The target was the Toprim domain of the recombination protein RecR from Paraburkholderia phytofirmans. Its site combined a helical surface with an adjoining loop, and the binder was a 125-residue nanobody. All structures and effects on binding described here were computed, not measured in a laboratory.

Target sequence: TLLCVVETPADQIMLEQTMTYRGLYFVLMGRLSPLDGIGPKEIHFDRLVRRASDGVIKEVVLATNFTNEGEATAHYLGQTLKARGLAVTRLARGVP

Starting nanobody, numbered sequentially along the chain: EVQLVESGGGVVQPGGSLRLSCAASGFTSSADLMYWYRQAAGIERELIASIASDGDTYYVDSVKGRFTISRDNSENTMYLQMNSLRAEDTGLYYCAKLVGLGYDDGIPDSGNYYWGQGTLVTVSS

This is the structural model for those sequences.
């Protein structure tokens, strides 16, 4: 019932190696970046919303990187997913 | 038609304060995220703060505790209160806005970023 959102496949692999969580992942394949012009369309945010809105997923965990852009990405995704009725948690722990 | 306009920049001594404004016009009301960026000479623009439509905020460490981002949705304006200014805060300050949800929300230009022109802040003794 939990969907974990990461920025890249490498981030998923790292989390799988360091955590006991064995559930669902969604890979954004990027991050939101005003400087690079990378917006919700470029990261296919509609696919994330459709995946999370399947009636089974009840909580989304945002595990984007703890970079300034990763935090901004989590901030935006959290706002929009909550507006669609999902519970959202930000995974706060990060290691360089 | 859509426009972001920064104002409030100027010259100030170290330890001083400035309040920047970013007026947004031509945008529809919806979920959005607004940002302040700054660009010092010789480096890329860097994120300094962001604020969501519900008032939730984020600050990078270098400004946390000194800068406060806020927004007034009724006036479509974002603000940056800058206190305890330092020489390294000198630069062009830009606002940016991410419009809408980026899909199927009925908002023109949904998912696009818009930038202002920048307002110059100079902190010098």
């Amino acid at each position: 019932t939990l969907l974990c959102v990461v920025e890249t496949p490498a981030d998923q692999i790292m989390l799988e190696q360091t955590m006991t969580y064995r559930g669902l992942y969604f890979v954004l394949m990027g991050r939101l970046s005003p400087l690079d012009g990378i917006g919700p369309k470029e990261i296919h945010f509609d696919r994330l919303v459709r995946r999370a809105s399947d009636g089974v997923i009840k909580e989304v965990v945002l595990a984007t990187n703890f970079t300034n852009e990763g935090e901004a990405t989590a901030h935006y995704l959290g706002q929009t997913l909550k507006a669609r009725g999902l519970a959202v948690t930000r995974l706060a722990r990060g290691v360089p | 038609e859509v426009q972001l306009v920064e104002s409030g920049g100027g010259v100030v001594q170290p330890g001083g304060s400035l309040r920047l404004s970013c007026a947004a016009s031509g945008f529809t009301s919806s979920a959005d995220l607004m940002y302040w960026y700054r660009q010092a000479a010789g480096i890329e623009r860097e994120l300094i703060a962001s604020i969501a439509s519900d008032g939730d905020t984020y600050y990078v460490d270098s400004v946390k505790g000194r800068f406060t981002i806020s927004r007034d949705n009724s006036e479509n304006t974002m603000y940056l209160q800058m206190n305890s200014l330092r020489a390294e805060d000198t630069g062009l300050y830009y606002c940016a806005k991410l419009v809408g949800l980026g899909y199927d929300d009925g908002i023109p230009d949904s998912g696009n970023y818009y930038w202002g022109q920048g307002t110059l802040v100079t902190v010098s003794s």

At the start, the binder's CDR2 lay along the target helix bearing His75, Tyr76 and Gln79. Framework residues covered target Pro34 and Leu35, while CDR3 reached both loop and helices. Each step changed the parent sequence, meaning the best design up to that point.

The first step concerned phenylalanine in place of Gly100, in CDR3, and predicted binding improved. Glycine had offered a backbone hydrogen bond to target Tyr76, whereas the ring packed against both Tyr76 and Pro40, probably covering exposed nonpolar surface. The pose shifted, gaining framework hydrogen bonds to target Asn68 and Glu69 and losing backbone bonds to Gln79. The change was kept.

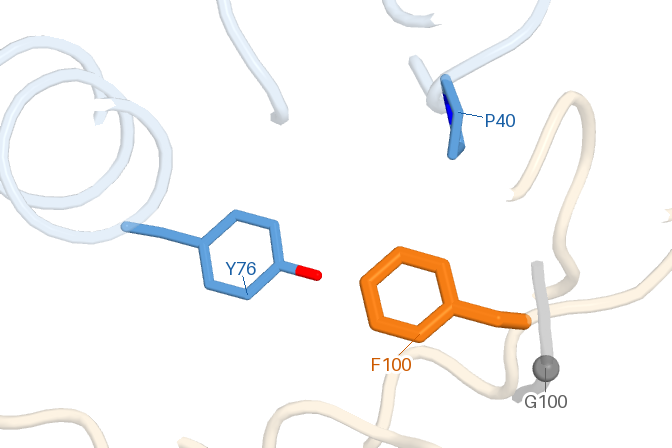
Phenylalanine (orange) in place of Gly100 (gray), with target Pro40 and Tyr76 (blue) and the old binder overlaid on the new pose. Here and below, any dashes link polar atoms that lie close in one sampled model; the discussion ignores those that don't recur across predictions.

The predicted effect of leucine in place of Ala52, in CDR2, was neutral. Alanine had made no stable contact, and leucine reached target Tyr76. Binder Phe100 lost its hold on that same ring, so one contact may simply have replaced another. The parent sequence stayed.

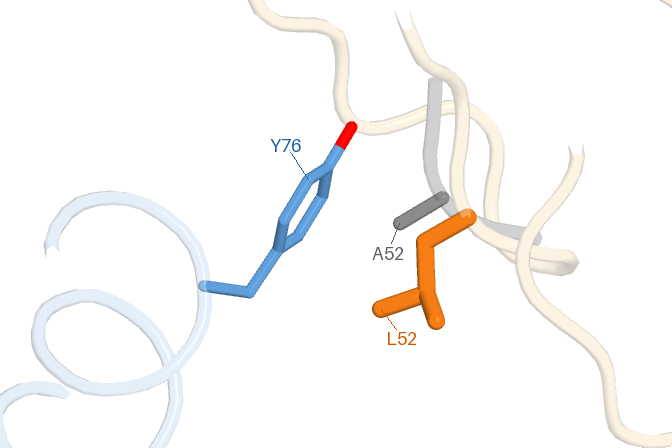
Leucine in place of Ala52, beside target Tyr76.

Grafting leucine in place of Ala52, alanine in place of Thr57 and isoleucine in place of Tyr58 onto the parent sequence slightly tightened its modelled grip. Leu52 now lay across target His75, Tyr76 and Gln79. Ile58 preserved the tyrosine's packing against target Glu71, Ala72 and His75, while position 57 gave up a backbone hydrogen bond to His75. Broader nonpolar coverage of the helix may have helped, though no single change could be credited. All three CDR2 changes were carried forward.

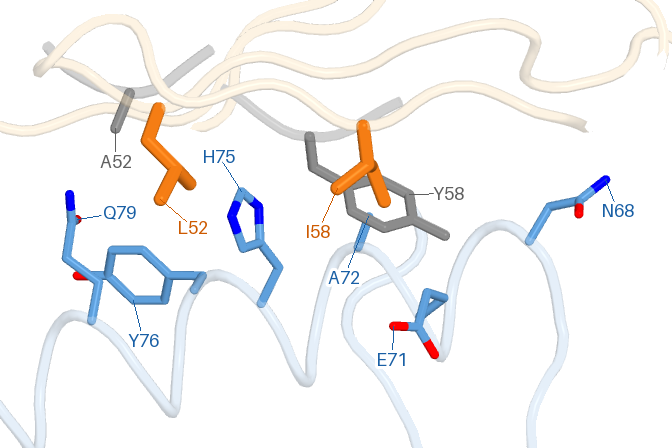
Isoleucine in place of Tyr58 and leucine in place of Ala52, with target Glu71, Ala72, His75, Tyr76 and Gln79.

Summed up briefly, the prediction for glycine in place of Ala57, leucine in place of Ile58 and tyrosine in place of Leu98 was far worse. Gly57 made no stable contact, and Leu58 gained a backbone bond to target Asn68 but left His75. In CDR3, Tyr98 exchanged target Leu32 for Gly39 while keeping Pro40. Binder Leu52 also came off target Tyr76 and Gln79, suggesting that CDR2 sat less snugly. The changes were dropped.

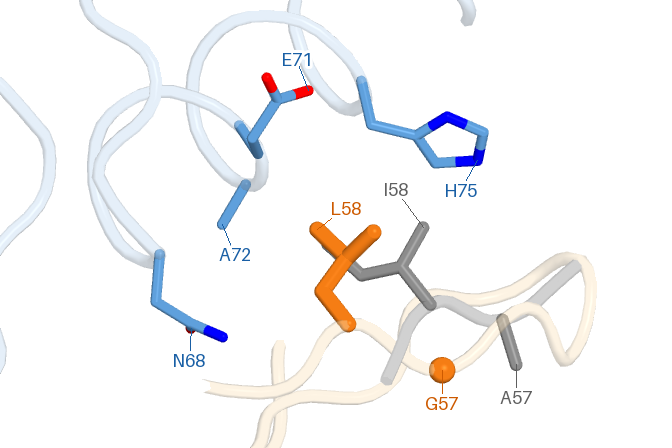
Leucine in place of Ile58 and glycine in place of Ala57, with target Asn68, Glu71, Ala72 and His75.

The variant with leucine in place of Ala31 was expected to keep roughly the affinity of the parent sequence. Neither side chain at this CDR1 position steadily touched the target, so the added bulk apparently had nothing to cover. It was not retained.

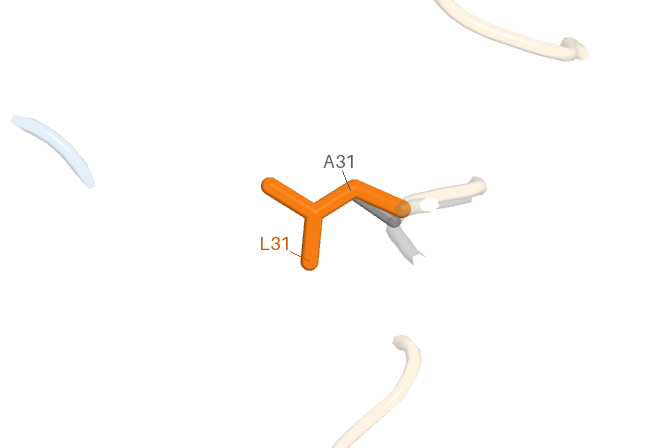
Leucine in place of Ala31, with no target residue near enough to draw.

For phenylalanine in place of Leu33 and asparagine in place of Asp56, the computed outcome was a far looser binder. In CDR1, Leu33 had touched target Tyr76, and the ring added Leu32 and Ala72. Asn56 kept the aspartate's contacts with target His75. However, binder Leu52 lost target Tyr76 and Gln79, so the larger ring may have crowded its neighbour. Neither change was kept.

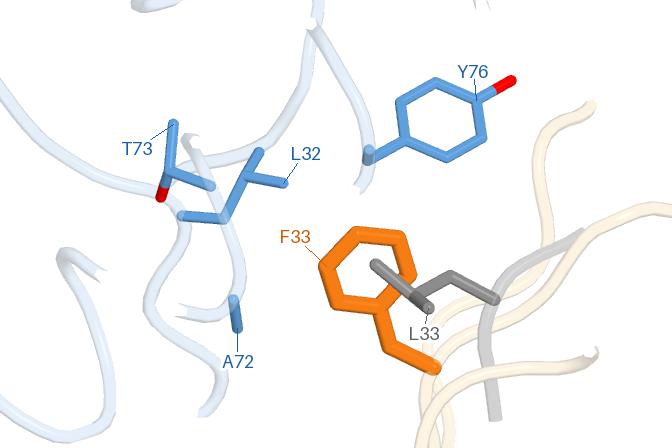
Phenylalanine in place of Leu33, among target Leu32, Ala72, Thr73 and Tyr76.

The next step concerned aspartate in place of Ser50 and methionine in place of Phe100, and predicted binding improved. In CDR2, serine had only grazed target Ala72, whereas aspartate packed against it and hydrogen-bonded to His75, a natural partner for a carboxylate. Met100 preserved the packing on target Pro40 and Tyr76 with a more flexible chain. Elsewhere, binder Asp105 gained a salt bridge to target Arg84. Both changes entered the parent sequence, their separate contributions unresolved.

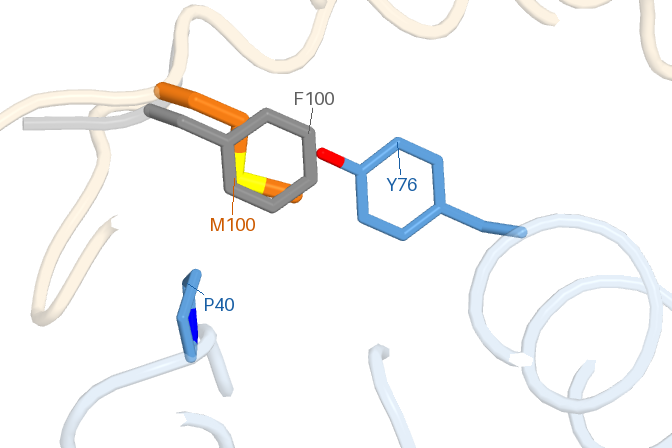
Methionine in place of Phe100, with target Pro40 and Tyr76.

The modelled effect of methionine in place of Ala31, tyrosine in place of Ser110 and tryptophan in place of Tyr113 was strongly detrimental. Position 31 remained marginal, and Tyr110 in CDR3 firmed up a faint contact with target Lys41. Tyr113 had spanned the target loop, bonding to the backbone of Ser33 and Ile38. Tryptophan reached target Leu32 but lost the Ser33 bond and the packing from Gly37 to Gly39, a plausible source of the decline. The set was discarded.

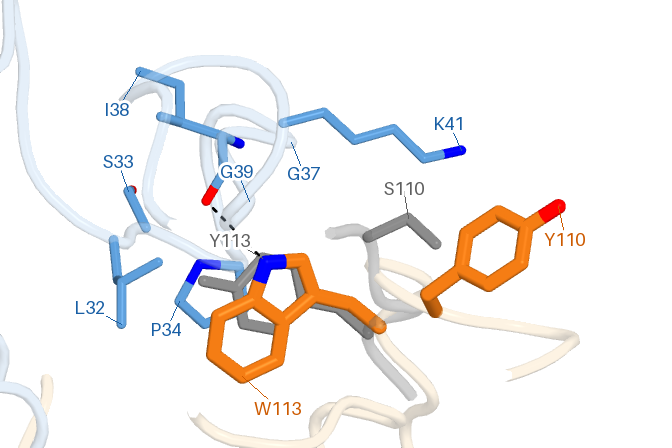
Tryptophan in place of Tyr113 and tyrosine in place of Ser110, with target Leu32 to Pro34, Gly37 to Gly39, and Lys41.

Introducing leucine in place of Met100, glutamate in place of Asp104 and phenylalanine in place of Gly111, all in CDR3, greatly loosened the predicted grip. Leu100 scarcely reached target Pro40 and Tyr76, and Glu104 lost the aspartate's salt bridge and backbone bond to target Arg50. Binder Asp105 switched its salt bridge from target Arg84 to Arg50. New packing by Phe111 on target Gly39, Pro40 and Glu42 apparently did not compensate, and the parent sequence stood.

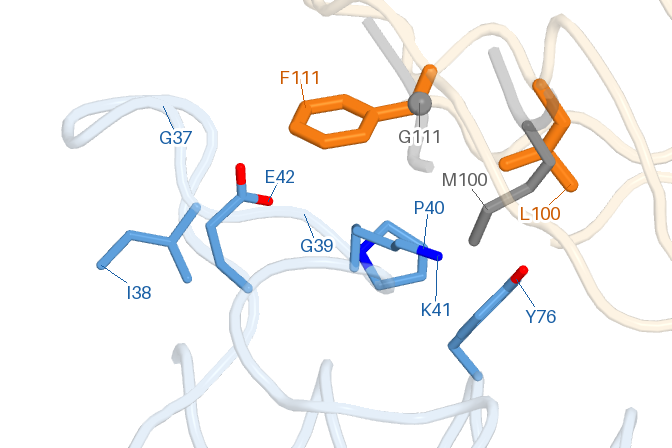
Phenylalanine in place of Gly111 and leucine in place of Met100, with target Gly37 to Glu42 and Tyr76.

In a word, the prediction for tryptophan in place of Ala96 and methionine in place of Tyr113 was worse. At the base of CDR3, Trp96 packed against target Leu32 and Pro34, where alanine had only brushed Pro34. Met113 held target Pro34 and Gly37 but lost the hydrogen bonds to the loop backbone, which again suggested that tyrosine's ring and hydroxyl suited this spot. Both changes were dropped.

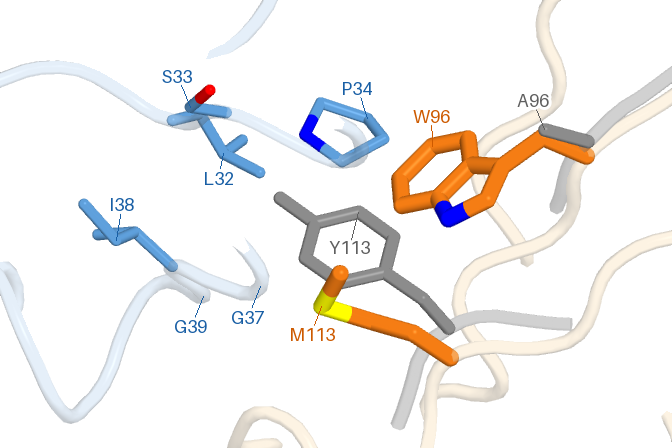
Methionine in place of Tyr113 and tryptophan in place of Ala96, with target Leu32 to Pro34 and Gly37 to Gly39.

The variant with histidine in place of Asp54, glutamate in place of Asp104 and tyrosine in place of Ile107 was expected to lose a great deal of affinity. In CDR2, position 54 lost its hydrogen bond to target Gln79. Glu104 kept the salt bridge to target Arg50 but came close to Asp46, where like charges probably repelled. Tyr107 touched the same residues as isoleucine had, while binder Asp105 lost its bonds to target Arg84. None was kept.

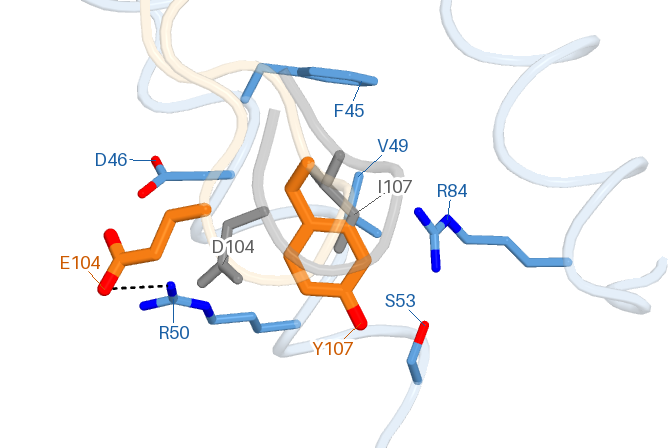
Tyrosine in place of Ile107 and glutamate in place of Asp104, with target Phe45, Asp46, Val49, Arg50 and Arg84.

For serine in place of Asp50, serine in place of Asp56 and isoleucine in place of Met100, the computed outcome was a looser binder. Both CDR2 positions lost their hydrogen bonds to target His75, and Ile100 held target Tyr76 but not Pro40. The shorter side chains may have lacked the reach, and the parent sequence was retained.

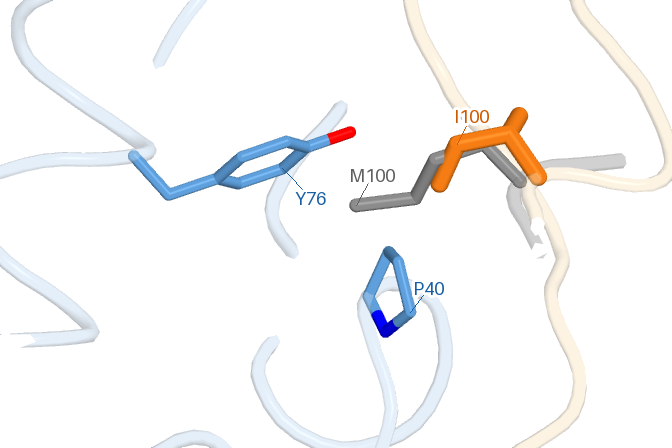
Isoleucine in place of Met100, with target Pro40 and Tyr76.

Another step concerned alanine in place of Leu52 and threonine in place of Ala57, and predicted binding worsened sharply. Ala52 touched target His75 but no longer Tyr76 or Gln79, and Thr57 found no stable partner. Binder Asp50 and Ile58 also lost target His75. Since leucine alone had earlier been neutral, its value seemed to depend on the surrounding residues, although threonine may have shared the blame. The reversions were rejected.

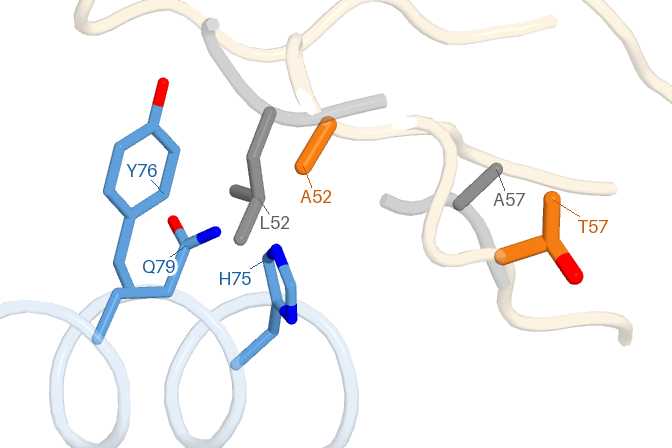
Alanine in place of Leu52 and threonine in place of Ala57, with target His75, Tyr76 and Gln79.

The predicted effect of glycine in place of Tyr35, tyrosine in place of Asp105 and arginine in place of Ile107 was severely detrimental. The binder could not be placed reliably, so no new contacts could explain the result. Previously, Tyr35 in CDR1 had covered target Pro34, Asp105 had paired with target Arg84, and Ile107 had rested on target Asp46, Val49, Arg50 and Arg84. Removing an acid and adding a positive charge near those arginines was plausibly costly. The set was discarded.

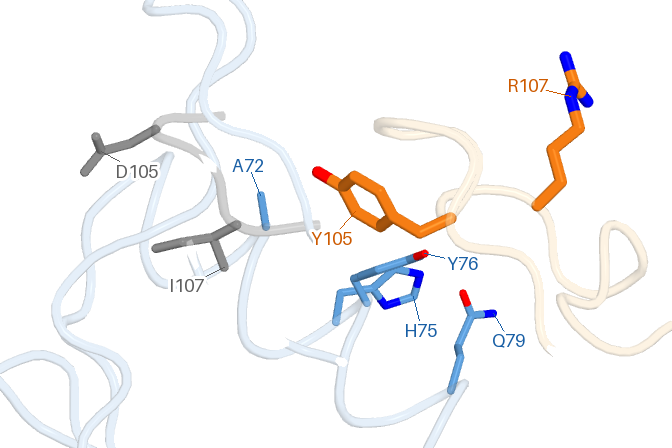
Tyrosine in place of Asp105 and arginine in place of Ile107, with target Ala72, His75, Tyr76 and Gln79 and the old binder overlaid on the new pose.

Putting serine in place of both Asp50 and Asp56 loosened the modelled grip. Ser56 still bonded to target His75 and added Gln79, but Ser50 lost the His75 bond and hardly met Ala72. This pointed toward position 50 without isolating it, and showed that the serine pair was unfavorable even with Met100 intact. The changes were not kept.

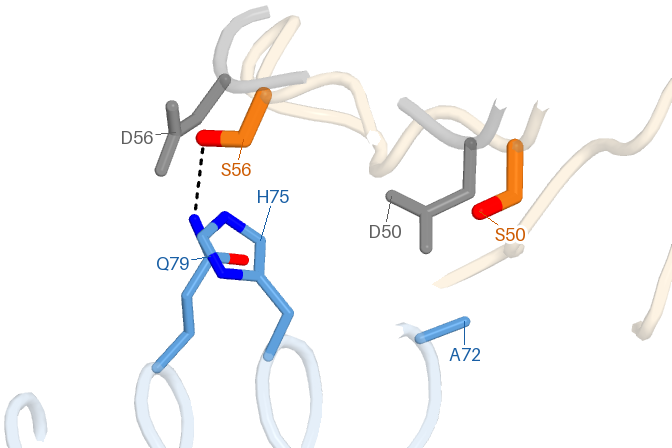
Serine in place of Asp56 and Asp50, with target Ala72, His75 and Gln79.

In a word, the prediction for glutamate in place of Asp109, in CDR3, was neutral. Both acids packed against target Asp46. The longer one gained a salt bridge to target Arg50 but brought its charge near Asp46, so attraction and repulsion may have cancelled. The parent sequence stayed.

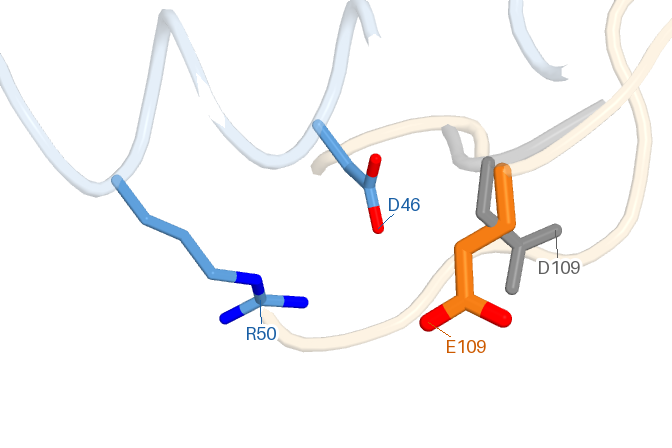
Glutamate in place of Asp109, with target Asp46 and Arg50.

The best design carried Asp50, Leu52, Ala57, Ile58 and Met100. It was predicted to bind far better than the starting nanobody, with moderate confidence in the modelled interface.

Final sequence: EVQLVESGGGVVQPGGSLRLSCAASGFTSSADLMYWYRQAAGIERELIADILSDGDAIYVDSVKGRFTISRDNSENTMYLQMNSLRAEDTGLYYCAKLVMLGYDDGIPDSGNYYWGQGTLVTVSS

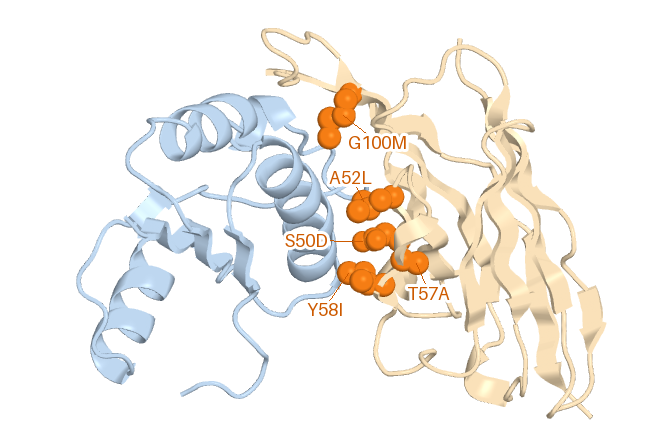
The final complex, with the target pale blue, the binder pale orange and side chains that differ from the start as orange spheres.

Against the target helix bearing His75, the predictions favored a CDR2 that combined aliphatic packing from Leu52 and Ile58 with hydrogen-bonding aspartates at 50, 54 and 56. Binder position 100 did best with a hydrophobic side chain that reached both target Pro40 and Tyr76, as methionine and phenylalanine did. At the target loop, they favored keeping binder Tyr113 for its backbone bonds, with binder Tyr35, Tyr37 and Trp115 around target Pro34. Target Arg50 and Arg84 were matched by binder Asp104 and Asp105, with Ile107 packed alongside.

The predictions argued against shrinking binder residues 50 or 52, replacing Tyr113, lengthening Asp104, adding positive charge near the target arginines, or putting aromatic bulk at binder positions 33, 96, 98, 107, 110 and 111. Each of these cautions came from combined changes and so remained tentative. New contacts generally did not pay when established ones were lost along the way.